Reading the interface of a minibinder for Dok-7

The starting design is an 88-residue minibinder with three helices, set against the IRS-type PTB domain of human Dok-7.

Target sequence: RYALGEVHRFHVTVAPGTKLESGPATLHLCNDVLVLARDIPPAVTGQWKLSDLRRYGAVPSGFIFEGGTRCGYWAGVFFLSSAEGEQISFLFDCIVRGISPTKGPF

Starting binder sequence: SRRPRREFVAILLRFVREGLEERAREGLTEDEKRELRKMFKKAKRNAAKWVVITGEDFNFTPEIIAQIKAVAQSMVDIMVAEAKAAAQ

A model of the two together, with the target as the first chain:
Amino acid sequence: RYALGEVHRFHVTVAPGTKLESGPATLHLCNDVLVLARDIPPAVTGQWKLSDLRRYGAVPSGFIFEGGTRCGYWAGVFFLSSAEGEQISFLFDCIVRGISPTKGPF
Amino acid sequence: SRRPRREFVAILLRFVREGLEERAREGLTEDEKRELRKMFKKAKRNAAKWVVITGEDFNFTPEIIAQIKAVAQSMVDIMVAEAKAAAQ
Repeated sequence: RYALGEVHRFHVTVAPGTKLESGPATLHLCNDVLVLARDIPPAVTGQWKLSDLRRYGAVPSGFIFEGGTRCGYWAGVFFLSSAEGEQISFLFDCIVRGISPTKGPF
Repeated sequence: SRRPRREFVAILLRFVREGLEERAREGLTEDEKRELRKMFKKAKRNAAKWVVITGEDFNFTPEIIAQIKAVAQSMVDIMVAEAKAAAQ
């Protein structure tokens, strides 16, 4: 297991109809924590621990995940529009299995 | 069904299919419909790969169903826009 907190970033658009503010955002993944940050004005708008999610998966237009009851306020279903949904899903798969998605030791 | 992944996916895909059918009734070209069928088939393949992380009981409250529907509506909007771009 790598000790480094590699940060993976994806530009996404938050879909309307959920408790998240819709619009352009950046998804950050570091180890097993994901953070959603609005681009303008910059602010963290949501944070989840992967182990607290119920499910996730790619769709052609992006990526869907559901926060379970341990997510508290952030429980619920979320959709991030992105051309990189499969890459996001692959990264989640790697983290869930405990392997580095990109490389070995730094 | 006692497999939460399949119930969630079934509900999502049903809302997506219904939304796409509504858009087709509003007027889509045959090329656009063809692109959407490809996209929906891919959505089904992707959904089969979805990961369930926790054994937490799934609760299809009216609130969760509404959230799934809102997501499906957003997916339909994007898929239609992409199909129109691809058909040009």

The binder loop after helix 2 runs along a target strand, with binder V51 and I53 making backbone hydrogen bonds to target Y56 and R54. Helix 2 rests on target A58, V59 and P60, helix 3 covers target I64, V77 and F79, and helix 1 reaches target R55 and V77.

All structures and outcomes here come from comparing computed models, not from measurements. Each mutant alters the binder that is the running best, initially the starting design.

What does I53V/F58V/E82R do? Binder I53 touches target S51, L53 and Y56, F58 touches target R54, R55 and E66, and E82 grazes target S61.

Prediction: Binding is expected to stay about the same. V53 keeps the backbone bond, V58 nearly loses contact, and R82 hydrogen-bonds to the target P60 backbone. Gains and losses may cancel.

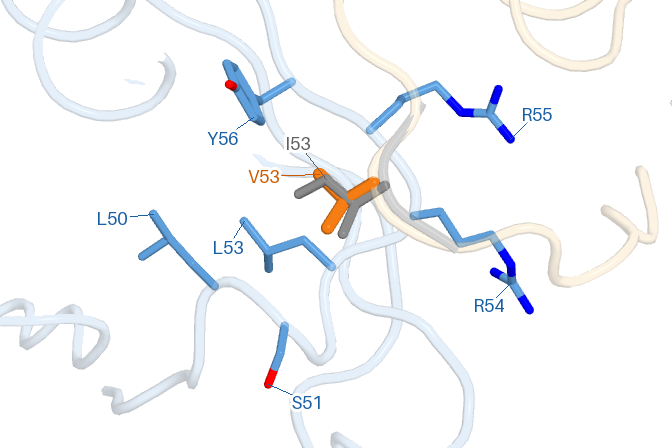
I53V near target S51, L53 and Y56, with the old side chain gray, the new one orange and target residues blue. Each close-up shows one of several predicted models, with close polar atoms joined by dashes; the text counts only contacts that most of the models share.

How does Q67N/I78A fare? In helix 3, Q67 hydrogen-bonds to the target V77 backbone, and I78 lies against target S61 and F79.

Prediction: This mutant is a poorer predicted binder. N67 keeps the bond, but A78 leaves target S61 and binder V71 trades target I64 and F79 for V77. Looser helix packing may be responsible.

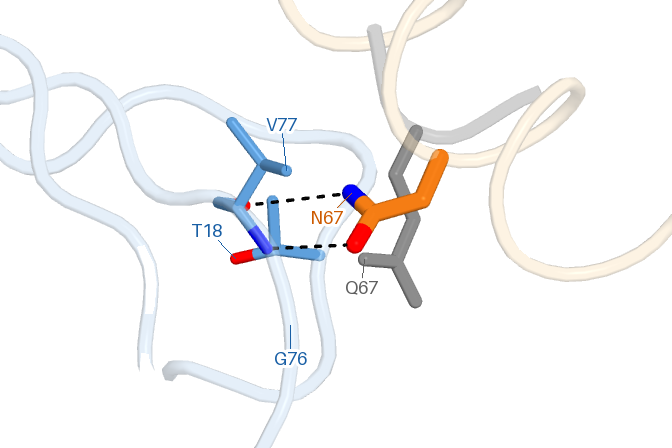
Q67N beside target T18, G76 and V77.

What about S74G, at a helix 3 serine resting on target F79?

Prediction: It is predicted to bind worse. Glycine hardly reaches F79 and tends to destabilize helices, either of which could matter in this setting.

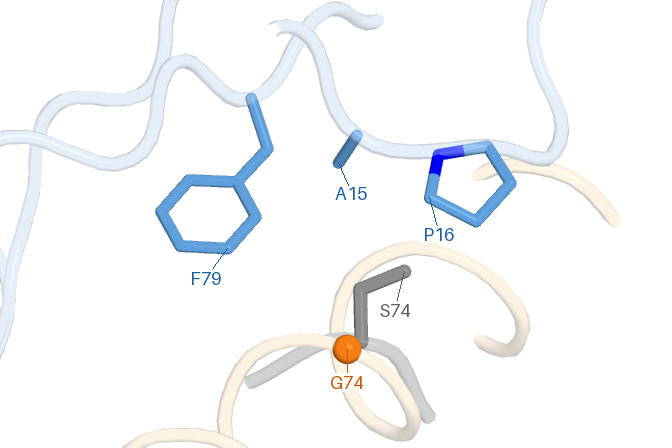
S74G beside target A15, P16 and F79.

What follows from W50Q/E82T? Binder loop residue W50 covers target R55, Y56, G57 and I64 and hydrogen-bonds to the A58 backbone, while binder E82 skims target S61.

Prediction: The mutant is a far poorer predicted binder, with no reliable placement on the target. Losing a hydrophobic group at position 50 is a plausible cause, though the substitutions are not separated.

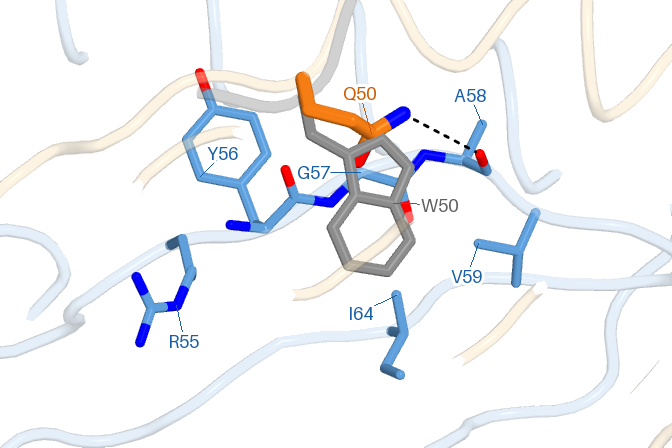
W50Q with target R55 through V59 and I64.

Does K42M/V51F change anything? K42, in helix 2, touches target P60 and forms a salt bridge with E86, while binder V51 pairs with target Y56.

Prediction: It is predicted to bind worse. F51 keeps the pairing and reaches target V96, but M42 makes no lasting contact. The lost salt bridge may outweigh the added packing.

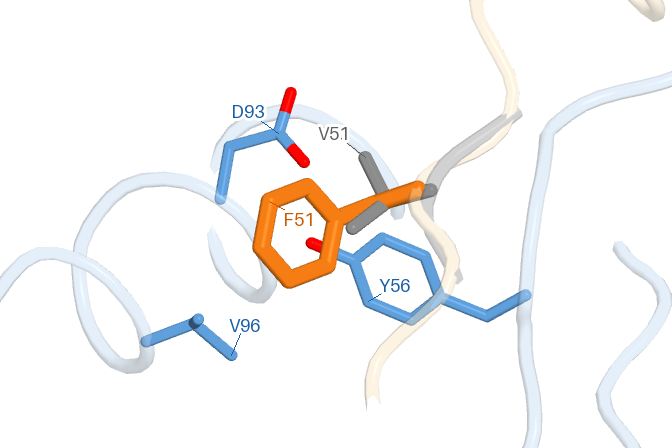
V51F near target Y56, D93 and V96.

What if I53V/F58V/Q67N shortens three side chains? The originals meet the target around L53, R54 and V77, respectively.

Prediction: Modelled binding is essentially unchanged. V53 and N67 retain their hydrogen bonds and V58 still touches target R54, so the extra bulk seems dispensable.

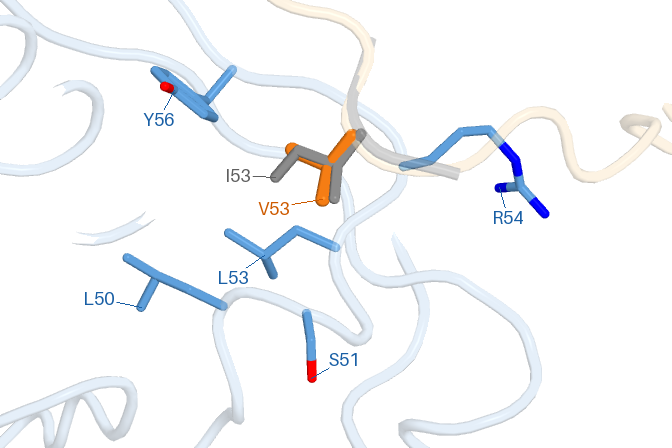
I53V among target S51, L53, R54 and Y56.

And F58I alone, replacing the loop's ring against target R54, R55 and E66?

Prediction: It is a comparable predicted binder. I58 keeps only the E66 contact, and binder E56 loses its hydrogen bonds to target T69, suggesting that this stretch is forgiving.

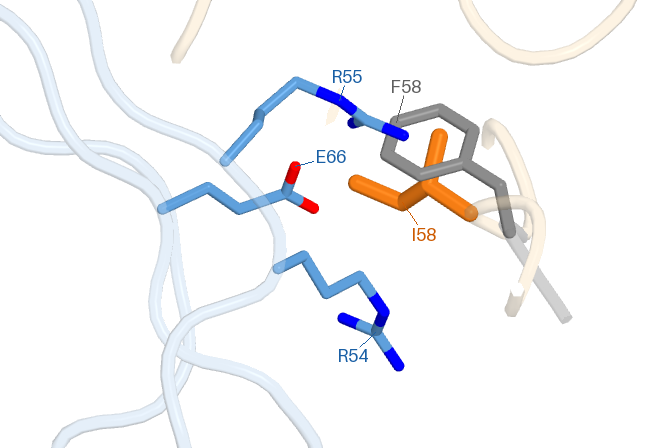
F58I beside target R54, R55 and E66.

How does W50L compare, with leucine replacing the tryptophan that spans target R55 through A58 and I64?

Prediction: It is predicted to bind about as well. L50 touches only target G57, so neither the large ring nor its hydrogen bond appears essential.

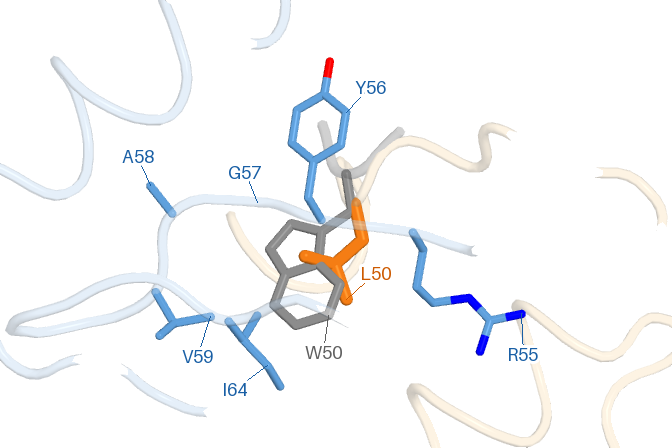
W50L with target R55 through V59 and I64.

What does W50Q/I53P/E56Y do to the loop? Binder W50 and I53 hold the target strand, while E56 touches target R54 and G68 and hydrogen-bonds to T69.

Prediction: The mutant is predicted to bind worse. The binder shifts, with Q50 bonding to target A58 and Y56 touching target R55, and the backbone bonds of binder positions 51 and 53 vanish. Proline lacks a backbone NH and may help disrupt that pairing.

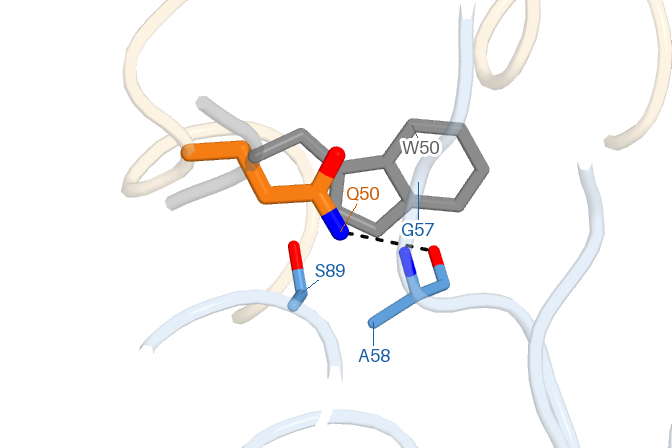
W50Q near target G57, A58 and S89, with the old binder laid onto the new pose.

Where does W50F/I53V/Q67N land? The original residues hydrogen-bond to the target backbone at A58, R54 and V77, respectively.

Prediction: Computed binding stays level. F50 gives up its bond but lies against target Y56, G57, V59 and I64, while V53 and N67 keep theirs. Phenylalanine seems an adequate replacement here.

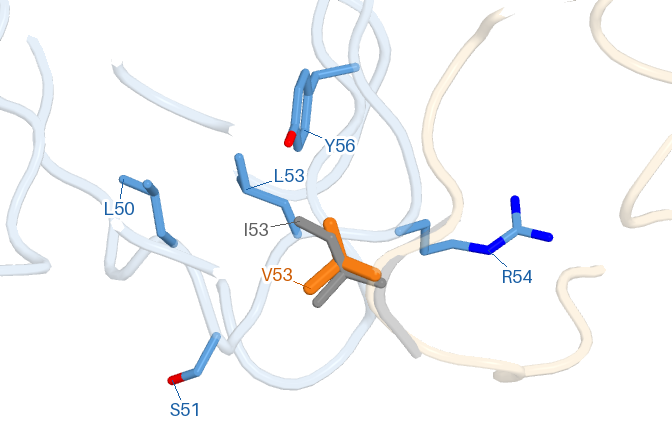
I53V near target S51, L53, R54 and Y56.

What about A43Q/W50F? A43, in helix 2, touches target P60, and binder W50 covers the strand around target G57.

Prediction: This is a poorer predicted binder. Q43 touches target V59 and P60, F50 sits as in the previous mutant, and binder F58 loses target R54 and E66. A polar amide may suit the nonpolar V59 and P60 poorly, though A43Q is not tested alone.

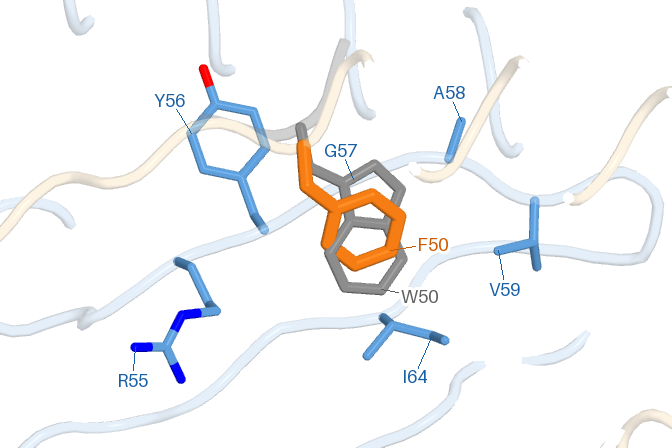
W50F with target Y56, G57, V59 and I64.

How does R5W/L12G/A70H fare? In helix 1, R5 and L12 brush target R55 and I64, respectively, while A70 in helix 3 sits against target G17.

Prediction: It is predicted to bind far worse, and no dependable pose emerges. Glycine could weaken helix 1, or the larger rings could crowd the interface, but the cause is unresolved.

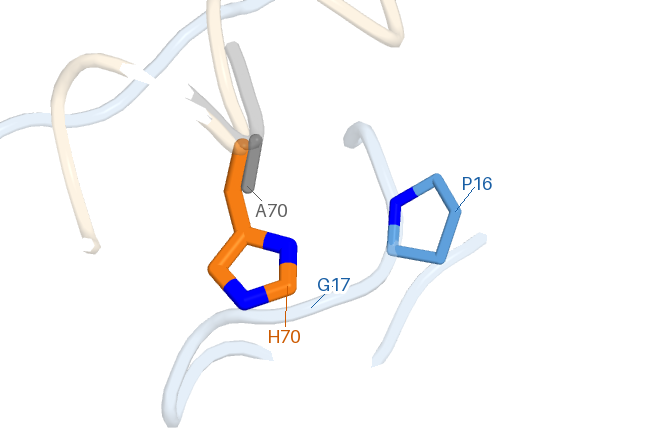
A70H beside target P16 and G17.

What happens with W50F/I64Y? Binder W50 covers the target strand, and the binder's own I64, in helix 3, only grazes target G76.

Prediction: This is a far better predicted binder and becomes the running best. Y64 hydrogen-bonds to target R55 and E66 and lies against E66 and V77, while F50 repeats its earlier contacts. Tyrosine's long ring and polar tip plausibly suit this partly charged patch, although its effect is not isolated.

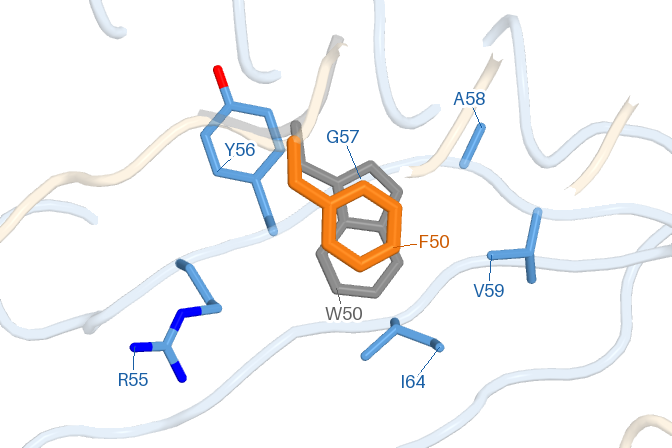
W50F against target R55 through V59 and I64.

What does Q67N do on this background, shortening the amide that bonds to the target V77 backbone?

Prediction: It is predicted to bind better and is carried forward. N67 makes the same contacts as glutamine, so they do not explain the gain.

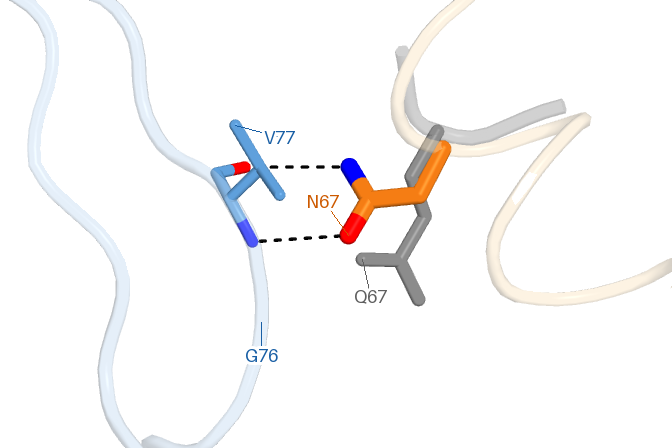
Q67N beside target G76 and V77.

How about A43L/N46Q in helix 2? A43 touches target P60, and N46 touches target A58 and V59.

Prediction: The mutant is a slightly better predicted binder and becomes the running best. L43 covers target V59 and P60, and Q46 adds a hydrogen bond to target E86. Both nonpolar packing and longer reach may help.

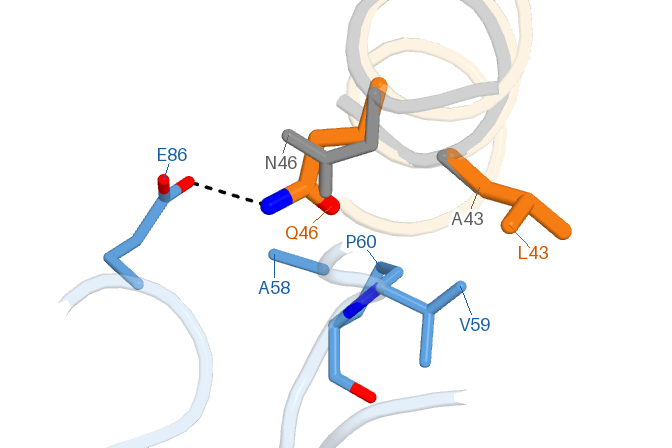
A43L and N46Q with target A58, V59, P60 and E86.

Does F58I matter now that binder F58 touches only target R54?

Prediction: Expected binding is about the same, and F58 stays. Isoleucine keeps that contact, which apparently needs no ring.

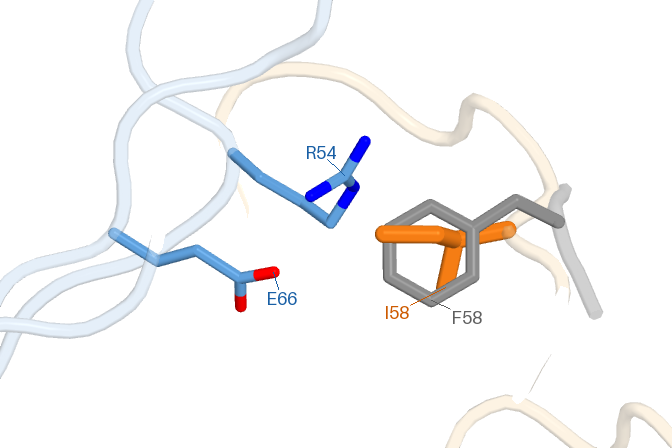
F58I beside target R54 and E66.

What does R5H/S74G/I78A bring? Binder R5 skims target R55, S74 now bonds to the target P16 backbone and touches F79, and I78 meets target F79 and S81.

Prediction: It is predicted to bind slightly better, and all three substitutions are kept. H5 hydrogen-bonds to target R55, G74 makes little contact, and A78 retains target F79. The new bond may offset the trimming of helix 3, since S74G and I78A each appear in earlier, poorer mutants, but the background also differs.

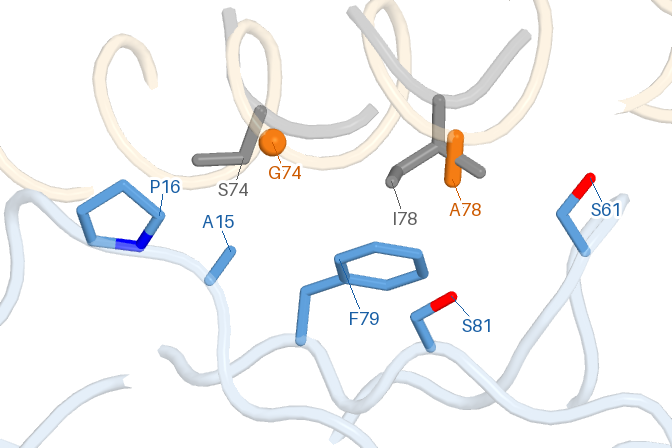
S74G and I78A near target A15, P16, S61, F79 and S81.

And F50V, where the binder's ring now touches target G57, V59 and I64?

Prediction: It is a similar predicted binder, so F50 stays. V50 touches target R55 instead, again suggesting that this position accepts hydrophobic side chains of several sizes.

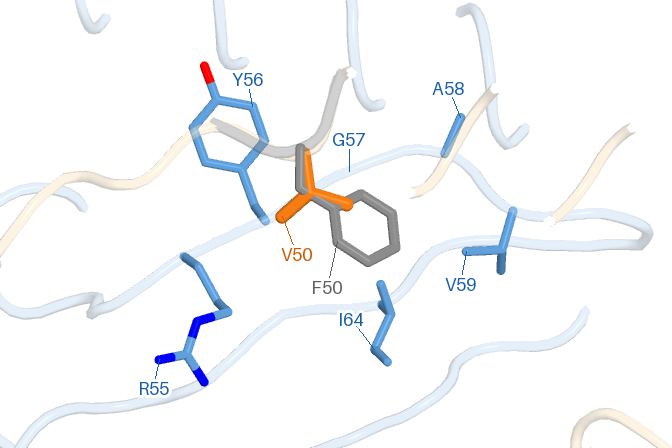
F50V with target R55 through V59 and I64.

The overall best carries R5H/A43L/N46Q/W50F/I64Y/Q67N/S74G/I78A. It is a far better predicted binder than the start, with a confidently modelled interface.

Final binder sequence: SRRPHREFVAILLRFVREGLEERAREGLTEDEKRELRKMFKKLKRQAAKFVVITGEDFNFTPEYIANIKAVAQGMVDAMVAEAKAAAQ

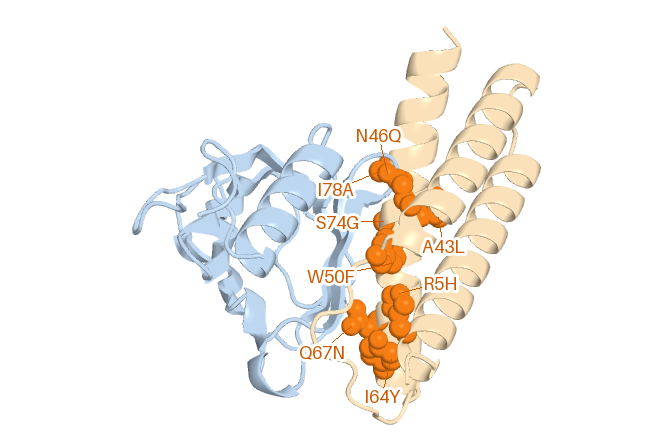
The final complex, with the target pale blue, the binder pale orange and side chains that differ from the start as orange spheres.

The predictions favor a binder whose loop pairs its backbone with target R54 and Y56 through positions 51, 53 and 54, while nonpolar binder V71 and M75 cover the patch around target I64, V77 and F79. They favor tyrosine at binder position 64, reaching target R55 and E66, and alongside it asparagine at 67, bonding to target V77. Binder position 50 appears to need hydrophobic character more than a particular size, and 58 tolerates smaller nonpolar residues. Binder L43, Q46 and H5 accompany slight gains, though only in combinations.

The predictions argue against glutamine at binder positions 43 or 50, proline in the paired loop, removing the charge at 42, and combining glycine at 12 with bulky rings at 5 and 70. Each of these warnings rests on mutants with several substitutions. Trimming binder positions 74 and 78 also calls for care, because its predicted effect varies with the accompanying changes.